# Fitting an antibody to the helices of a phage protein

One arginine on our target sits in mixed company: the starting antibody meets it with a glutamate, a backbone hydrogen bond and an arginine of its own. It belongs to an HK97 gp10 family phage protein from Propionibacteriales, on a helical surface where charged and hydrophobic side chains mingle.

Target: MTSSRAEDARRRLELAEQQARREAGEAQVLIDEFVAEARRRGMPTVPLKARTLDGHLVKTDKRGWYLRQNHSIAIDEDVGYHYLVVPGGFMERIRGVQLPGTQPTLVIGRGGRDGETGYLREFLGWVLEGRVNQKD

Starting antibody Fv: VH: QVQLQESGPGLVKPSQTLSLTCSFSGFSPPLLRSPMGWIRQPSGKGLEWLAHIYFSGRTFYNPSLKSRLTISKDTSKNQVSLKITSVTAADTAVYFCARIRWLERSFVSWGQGTLVTVSS VL: DIQMTQSTSSLSASVGDRVTITCRASQSIEAELNWYQQKPGKAVKLLIYWANMLQSGVPSRFSGSGSGTDYTLTISSLQQEDFATYFCQQSYNESFTFGQGTKLEIK

Folding the sequences together gives this model.
């Protein structure tokens, strides 16, 4: 009976991972469209900075556009999606961080500390309208 | 070259099911994940959105026709299909398929359309 | 459902004229409005999206404006190839609706 429960748990995890990959693939449609439109409009990229959990601003290896006013999420110029709150210590404040990318989602801010939830499509539209400050 | 091509029966008798297929070619891989939709136009009349389908399989239908419409996709064949059940003369129209640019939800690329006539 | 009204069904004009076509929504649609051009024998063409953004490849004589419920398409100097039928479409929600169309004819 325990092996049957373990098999069910693995199957549920596999299904959840498939659903997350499908959502990420769908969200990537919007991100690809956004980067193409931002380039067509000549919207300049900025060097992306991340914030450590203890509040320090650190350099990253990416350039792109911030999606939210608190600069917690960005799209890089190579169509990557990044959550910009990172664990970090003393060396990260000196060296900066490398961003591996995060799977995008269609809804942003779910369960986040800033308390706001919104649709990716709407945030991308607001960036294109110049409604999101790109400066630190 | 990116192209959308509608294929349909031309003539359908009343009460039958109308089946339409849209084939798309020349799309780069990212564009294959675009939402796709169907629009129709009766002769001398306006455009009427019928249905659209997202890459995930989520579907949306014109509420006035919802019970009669089914949209589906076959990603292995680069095809989107529409079925309309229980057709009448009011379903006589040119039927267009279109690619949707999701960011603004516009019909950014259209096929040339295919005429379907519902007649005894 | 959001109703889109183009109160003028047909409009006559001459080459070189400035032409405006209006579109009214039954509720505020927050500039989520697209414009299309249809000519016989040709694929329908997207002209304007988000009320005022010019689609790539569309001549700069086309422009859009408006907010809330009231939107316009303007052709600043009409050309021979601009005689066509023009449709607005709301994309505020997933139940897309079109205006009835405005046919632009040669005077």
């Amino acid at each position: 009976m325990t092996s049957s429960r373990a098999e069910d748990a693995r199957r549920r995890l596999e299904l959840a991972e498939q659903q997350a990959r499908r959502e990420a693939g769908e969200a990537q449609v919007l991100i690809d469209e956004f980067v193409a439109e931002a380039r067509r409009r000549g919207m300049p990229t900025v060097p992306l900075k991340a914030r450590t959990l203890d509040g320090h601003l650190v350099k990253t290896d990416k350039r792109g556009w911030y999606l939210r006013q608190n600069h917690s999420i960005a799209i890089d110029e190579d169509v990557g999606y990044h959550y910009l709150v990172v664990p970090g210590g003393f060396m990260e404040r000196i060296r900066g961080v490398q961003l591996p990318g995060t799977q995008p989602t269609l809804v942003i801010g779910r369960g986040g500390r800033d308390g706001e939830t919104g649709y990716l499509r709407e945030f991308l539209g607001w960036v294109l309208e110049g409604r999101v400050n790109q400066k630190d | 070259q990116v192209q959308l091509q509608e294929s349909g029966p031309g003539l359908v008798k009343p009460s039958q099911t109308l089946s339409l297929t849209c084939s798309f070619s020349g799309f780069s891989p990212p564009l294959l994940r675009s939402p796709m939709g169907w629009i129709r136009q009766p002769s001398g009349k306006g455009l009427e959105w019928l249905a659209h389908i997202y890459f995930s399989g989520r579907t949306f239908y014109n509420p006035s026709l919802k019970s009669r419409l089914t949209i589906s996709k076959d990603t292995s064949k680069n095809q989107v299909s529409l079925k309309i059940t229980s057709v009448t003369a009011a379903d006589t129209a040119v039927y267009f398929c279109a690619r949707i640019r999701w960011l603004e939800r516009s019909f950014v690329s259209w096929g040339q359309g295919t005429l379907v006539t519902v007649s005894s | 459902d959001i109703q889109m009204t183009q109160s003028t069904s047909s409009l006559s004009a001459s080459v070189g004229d400035r032409v405006t076509i209006t579109c009214r929504a039954s509720q505020s649609i927050e500039a989520e409005l697209n414009w299309y051009q249809q000519k016989p024998g040709k694929a329908v063409k997207l002209l304007i999206y988000w009320a005022n953004m010019l689609q790539s490849g569309v001549p700069s004589r086309f422009s859009g404006s408006g907010s809330g419920t009231d939107y316009t398409l303007t052709i600043s100097s009409l050309q021979q190839e601009d005689f066509a039928t023009y449709f607005c479409q709301q994309s505020y929600n997933e139940s897309f609706t079109f205006g009835q169309g405005t046919k632009l004819e040669i005077k």

All structures here, and all verdicts on binding, are computed rather than measured. Antibody residues are marked HC (heavy chain) or LC (light chain), and unmarked residues are the target's. Numbering runs sequentially along each chain. Each mutant is compared with its parent, the best design so far.

## The HC CDR3 loop and LC CDR2

Which way do HC R105D and LC L54D together shift affinity?

Prediction: sharply downward. In the parent, HC Arg105 rests against Arg121 despite their like charges, and the LC Leu54 backbone hydrogen-bonds to Arg40. Aspartates near arginines look attractive, yet the mutant has no reliable pose, and neither mutation can be blamed alone.

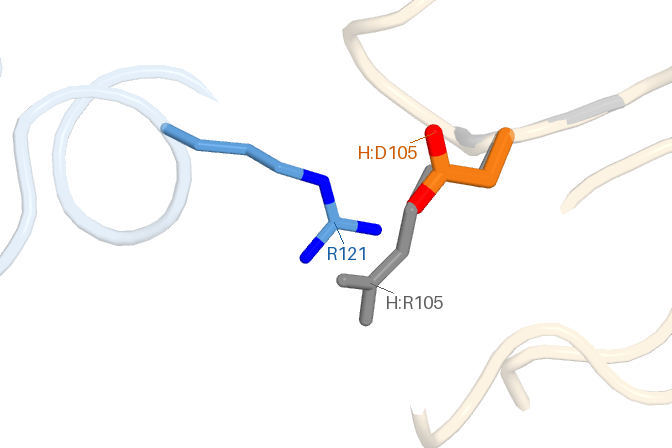
HC R105D is overlaid on the parent's pose beside Arg121, with the old side chain gray, the new one orange and the target blue. Here and below, any dashes link polar atoms that lie close in one sampled model; the description keeps to bonds found in a majority of the models.

Does the HC F55H, HC R101Y mutant bind less well than the parent?

Prediction: yes, far less well. HC Phe55 only grazes Glu26, while HC Arg101 lies against Glu33. Losing a positive charge beside that glutamate may matter, but the mutations come together and the new contacts are uncertain.

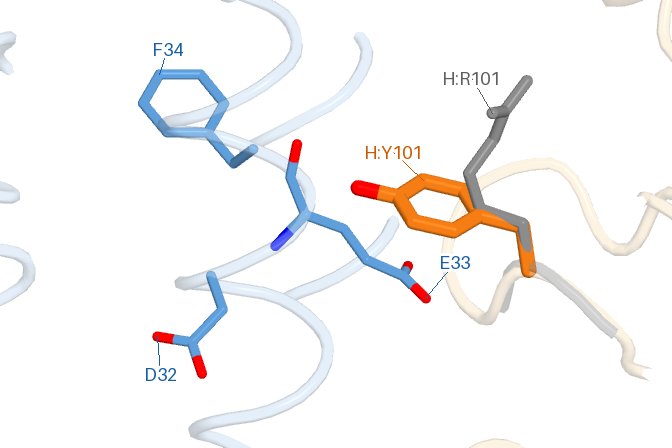
HC R101Y is overlaid on the parent's pose near Asp32, Glu33 and Phe34.

Do HC R101K and HC L103Y tend to improve or spoil binding?

Prediction: they spoil it badly. HC Leu103 touches Glu33 and Leu124, and its backbone hydrogen-bonds to Glu33 and Arg121. The mutant cannot be placed with confidence. Since lysine keeps the charge at HC 101, suspicion falls on the larger, more polar tyrosine.

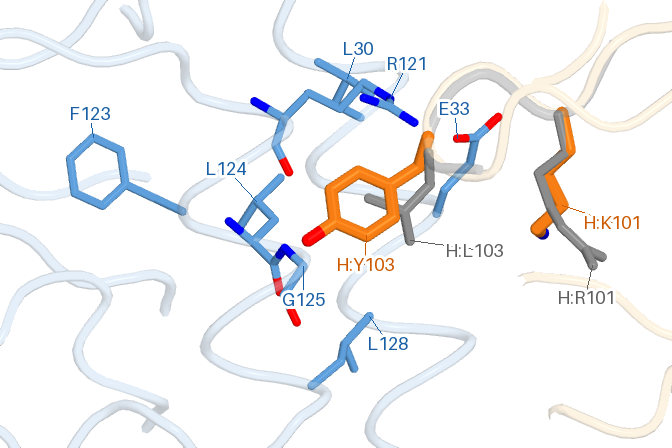
HC L103Y and HC R101K are overlaid on the parent's pose near Leu30, Glu33, Arg121 and Leu124.

Should the LC M53E mutant bind worse than the parent?

Prediction: no, it should bind better. Methionine simply leans on Arg41. Glutamate keeps that contact and forms salt bridges with Arg40 and Arg41, which apparently outweigh both its closeness to Glu37 and the loss of the LC Leu54 backbone bond. This mutant becomes the parent.

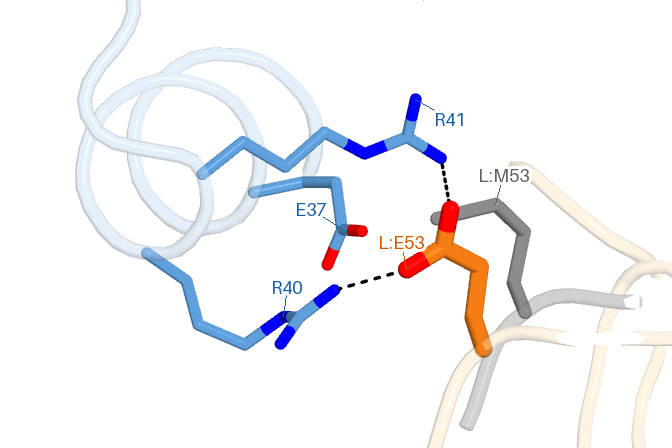
LC M53E is shown with Glu37, Arg40 and Arg41.

## Along the helix from Arg22 to Arg40

What affinity change is expected for HC S56Y?

Prediction: a large decrease. The small serine hydrogen-bonds to Glu26. Tyrosine holds its hydroxyl much farther out and may not fit in this parent, though there is no dependable pose to confirm that.

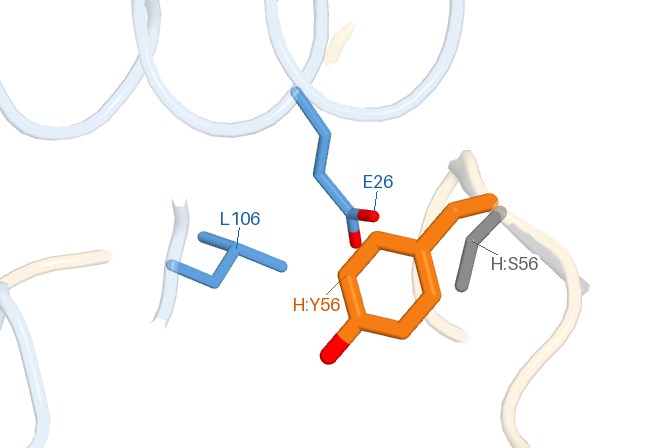
HC S56Y is overlaid on the parent's pose near Glu26 and Leu106.

In which direction does HC R33Q move affinity?

Prediction: steeply downward. HC Arg33 lies against Gly25 and Val29. Glutamine is shorter and uncharged, so it may lose both reach and attraction to this acidic helix, but its placement is uncertain.

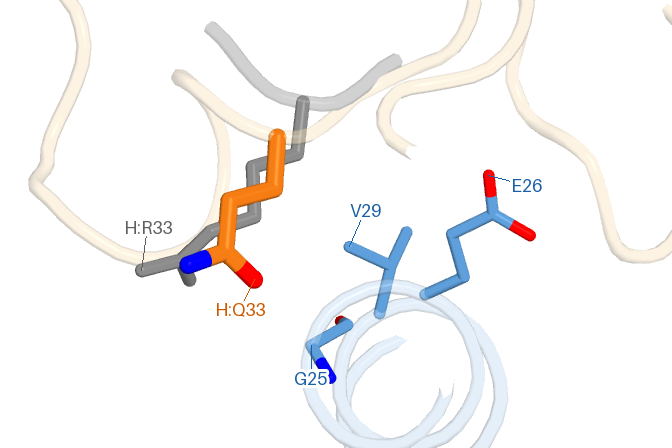
HC R33Q is shown with Gly25, Glu26 and Val29.

Does LC Y49K bind less well than the parent?

Prediction: yes, less well. This framework tyrosine rests on Glu37 and hydrogen-bonds to both Glu37 and Arg40. Lysine makes a salt bridge with the first but brings like charge to the second. Although HC contacts appear elsewhere, a neutral hydroxyl seems better suited to this mixed pair.

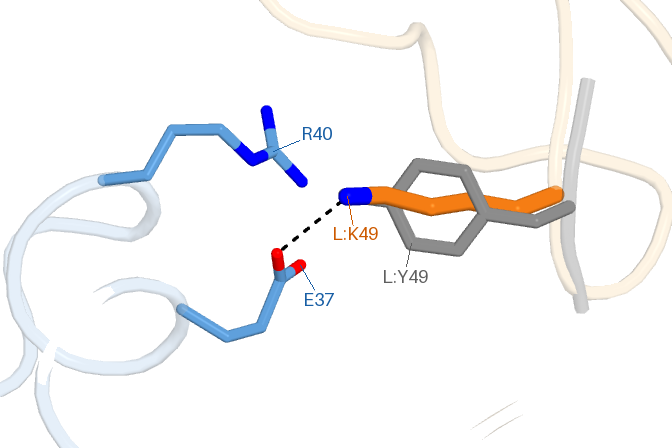
LC Y49K is shown with Glu37 and Arg40.

Are HC F55L and HC S56T likely to improve binding or spoil it?

Prediction: they tend to spoil it. Leucine settles against Gly25 and Glu26, where phenylalanine made little contact. Threonine keeps the hydrogen bond to Glu26, adds a backbone one and reaches Arg22. HC Arg33 loses Val29, but otherwise the contacts do little to explain the drop.

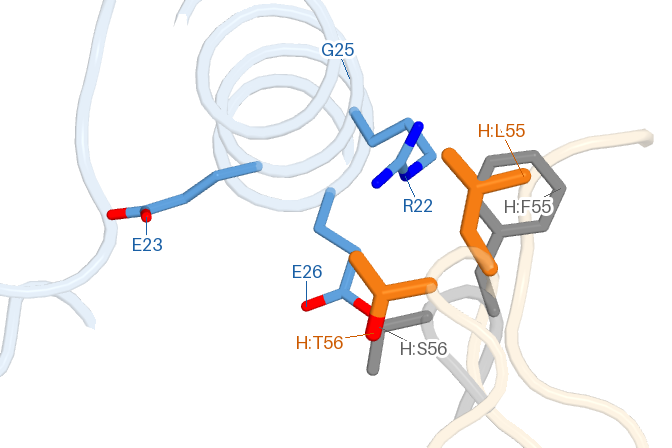
HC S56T and HC F55L are shown with Arg22, Glu23, Gly25 and Glu26.

## Around Leu30 and Arg121

Should a mutant carrying HC W102A and LC E53Q bind worse than the parent?

Prediction: no, it should bind better. Tryptophan spans Glu26, Val29, Leu30 and Leu106. Alanine keeps just Leu30 and the backbone bond to Glu33, losing the one to Arg121. LC Gln53 gives up the salt bridges, and HC Arg33 leaves Val29, while HC Tyr54 and HC Ser56 close in on Glu26.

Less bulk may let the loops seat better, or a neutral amide may ease repulsion from Glu37, but the two effects cannot be separated. Both mutations pass into the new parent.

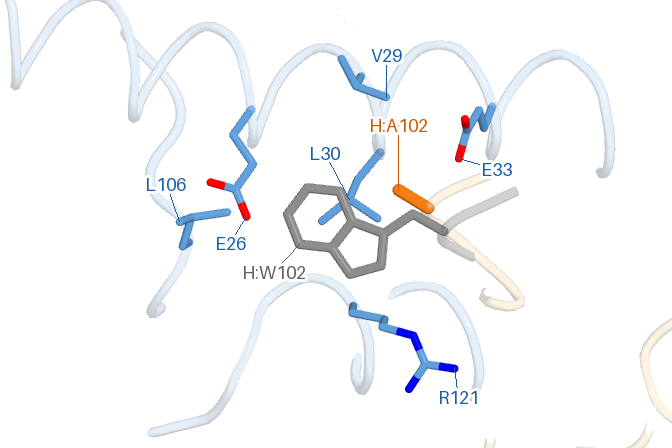
HC W102A is shown with Glu26, Val29, Leu30, Glu33, Leu106 and Arg121.

What is the expected affinity change for HC R105A?

Prediction: a large decrease. Alanine cannot reproduce the arginine's contact with Arg121, and no trustworthy pose emerges. Arginines can stack their flat ends despite like charges, which could explain both this result and the earlier one involving aspartate.

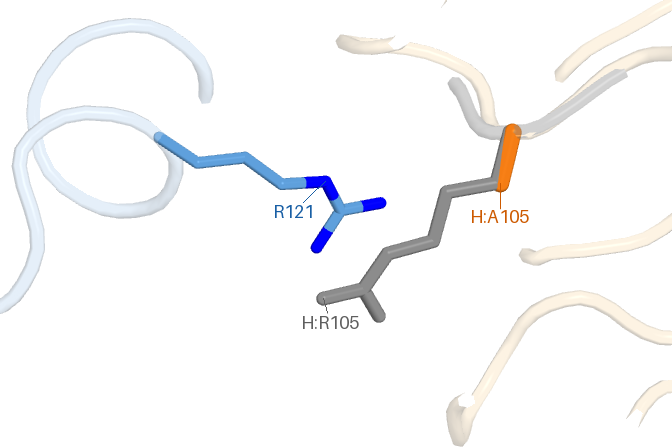
HC R105A is overlaid on the parent's pose beside Arg121.

Which way does HC E104T shift affinity?

Prediction: upward. Glutamate and threonine both merely brush Arg121, so direct contacts do not explain the gain. The branched threonine may help shape the loop. It is carried forward into the parent.

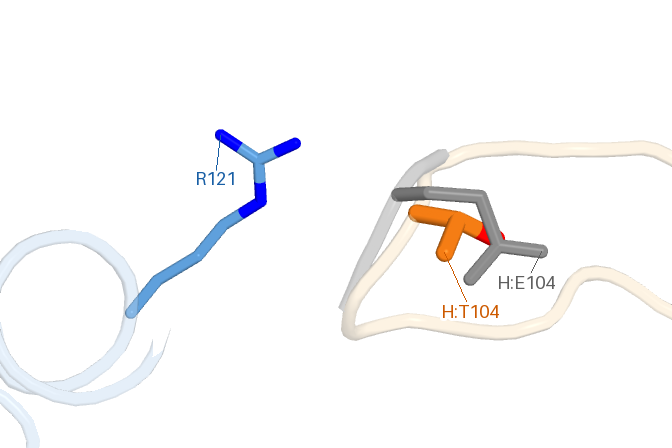
HC E104T is shown with Arg121.

Does the HC S56Y, HC A102L mutant bind less well than the parent?

Prediction: no, about as well. Tyrosine touches Arg22 and Gly25 but forfeits serine's hydrogen bond to Glu26. Leucine adds Val29 and a backbone bond to Arg121. HC S56Y was very costly earlier, so either leucine compensates or the intervening mutations make room. The parent stays.

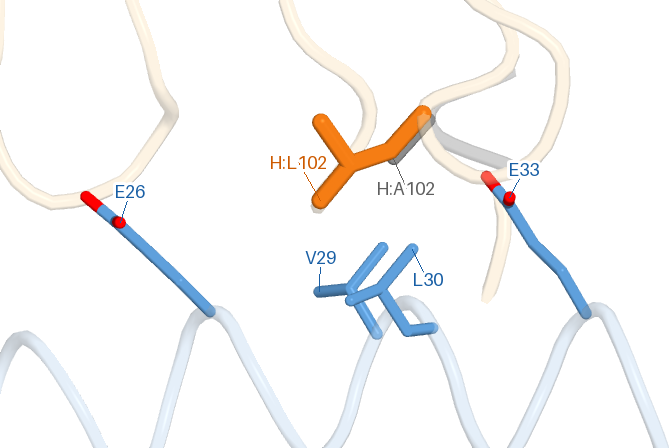
HC A102L is shown with Glu26, Val29, Leu30 and Glu33.

## The CDR2 loops

Does LC Q53N tend to improve or spoil binding?

Prediction: it seems to do neither. In the current parent, glutamine hydrogen-bonds to Arg40 and lies against Arg41. The shorter asparagine bonds to Arg41 instead, apparently an even trade. Glutamine is retained.

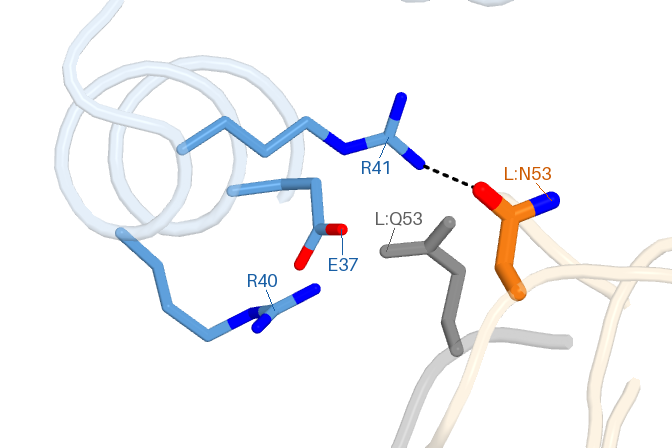
LC Q53N is shown with Glu37, Arg40 and Arg41.

Should HC Y54N bind worse than the parent?

Prediction: no, about the same. Tyrosine rests against Glu26, which asparagine hardly reaches, and neighboring HC Phe55 shifts from Gly25 to Val29. The ring's contact seems dispensable, though the parent keeps it.

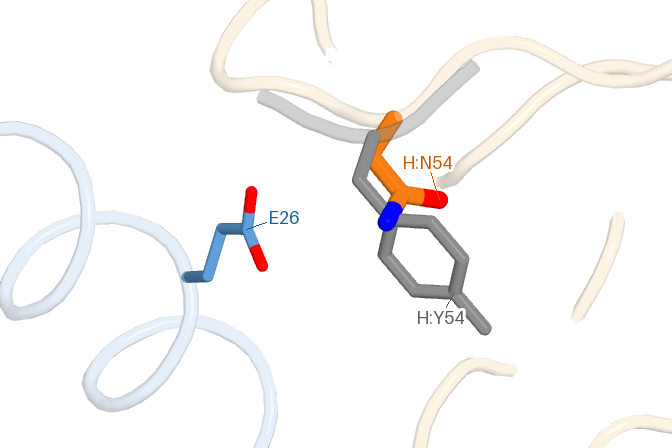
HC Y54N is shown with Glu26.

## Between Glu33 and Leu124

What change in affinity should HC L103F bring?

Prediction: none to speak of. Leucine now nestles among Leu30, Glu33, Phe34 and Leu124. Phenylalanine keeps those contacts and both backbone bonds while extending to Arg121, Gly125 and Leu128. Leucine may already cover the surface that matters, and it stays.

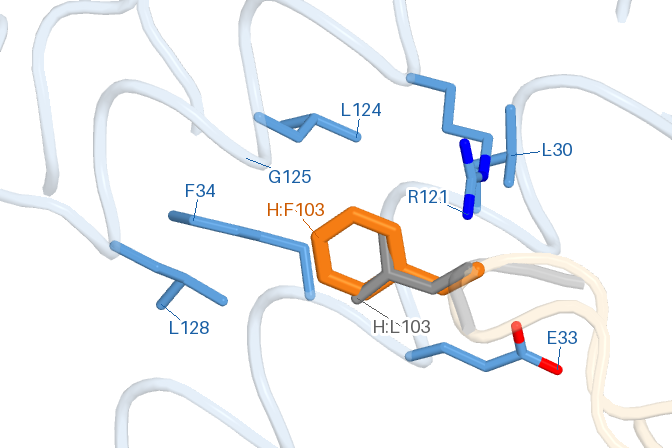
HC L103F is shown with Leu30, Glu33, Phe34, Leu124 and Leu128.

In which direction does HC L103Q shift affinity?

Prediction: far downward. Glutamine is close to leucine in size, but would put a polar amide among Leu30, Phe34 and Leu124. The mutant finds no convincing pose. A penalty for burying polar groups would also fit the contrast between phenylalanine and the earlier tyrosine mutant.

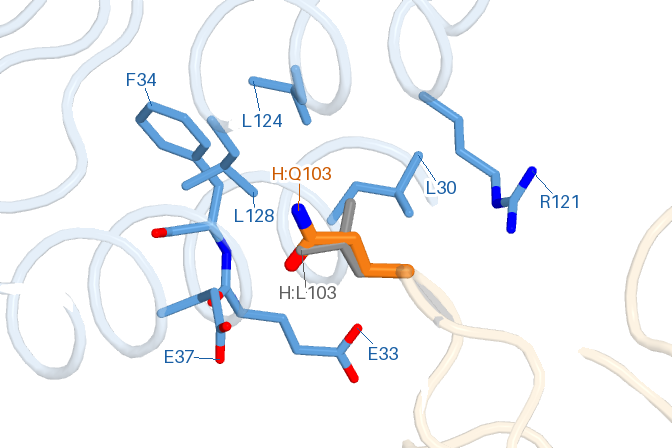
HC L103Q is overlaid on the parent's pose among Leu30, Glu33, Phe34 and Leu124.

Does HC R101K bind less well than the parent?

Prediction: no, just as well. Lysine lies against Glu33 as arginine does, with the same charge. That points to HC L103Y as the trouble in their earlier pairing, although the parent has changed since. Arginine is kept.

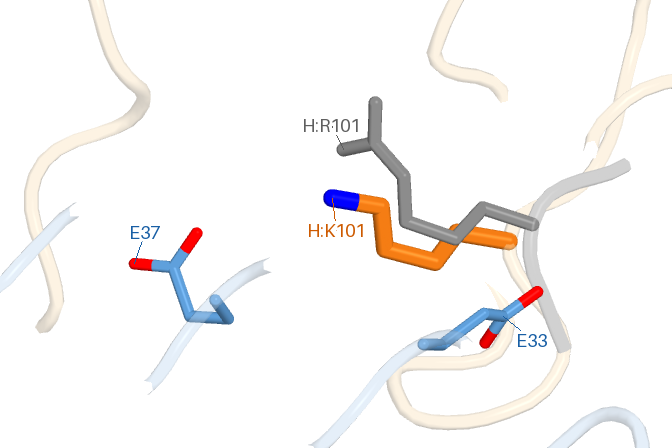
HC R101K is shown with Glu33 and Glu37.

## The whole interface

The best design carries HC W102A, HC E104T and LC M53Q. It is predicted to bind far better than the start, with a confidently modelled interface.

Final design: VH: QVQLQESGPGLVKPSQTLSLTCSFSGFSPPLLRSPMGWIRQPSGKGLEWLAHIYFSGRTFYNPSLKSRLTISKDTSKNQVSLKITSVTAADTAVYFCARIRALTRSFVSWGQGTLVTVSS VL: DIQMTQSTSSLSASVGDRVTITCRASQSIEAELNWYQQKPGKAVKLLIYWANQLQSGVPSRFSGSGSGTDYTLTISSLQQEDFATYFCQQSYNESFTFGQGTKLEIK

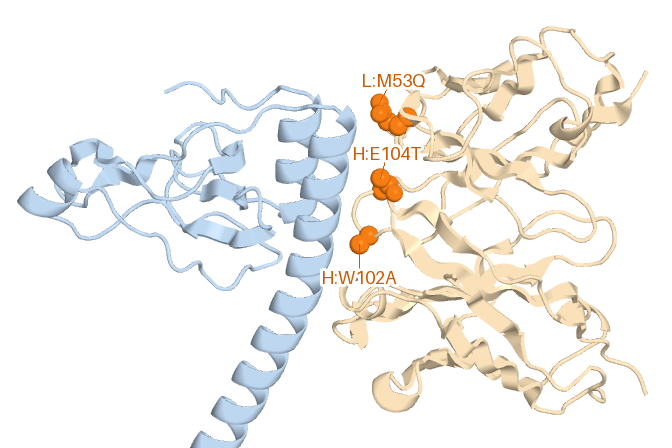
The final complex shows the target in pale blue and the antibody in pale orange, with side chains that differ from the start as orange spheres.

The predictions favor an interface centered on HC CDR3, with its backbone bonded to Glu33 and Arg121. They call for hydrophobic leucine or phenylalanine at HC 103, arginine at HC 105 and a positive side chain at HC 101. Threonine is preferred to glutamate at HC 104, and HC 102 needs no large ring.

Around that center, the favored design pairs HC Arg58 and HC Ser56 with Glu26, and LC Glu32 with Arg121. Tyrosine at LC 49 and a polar side chain at LC 53 suit the cluster of Glu37, Arg40 and Arg41. The predictions argue against polar groups at HC 103, lysine at LC 49, glutamine at HC 33, and removing HC Arg105 merely because it faces another arginine.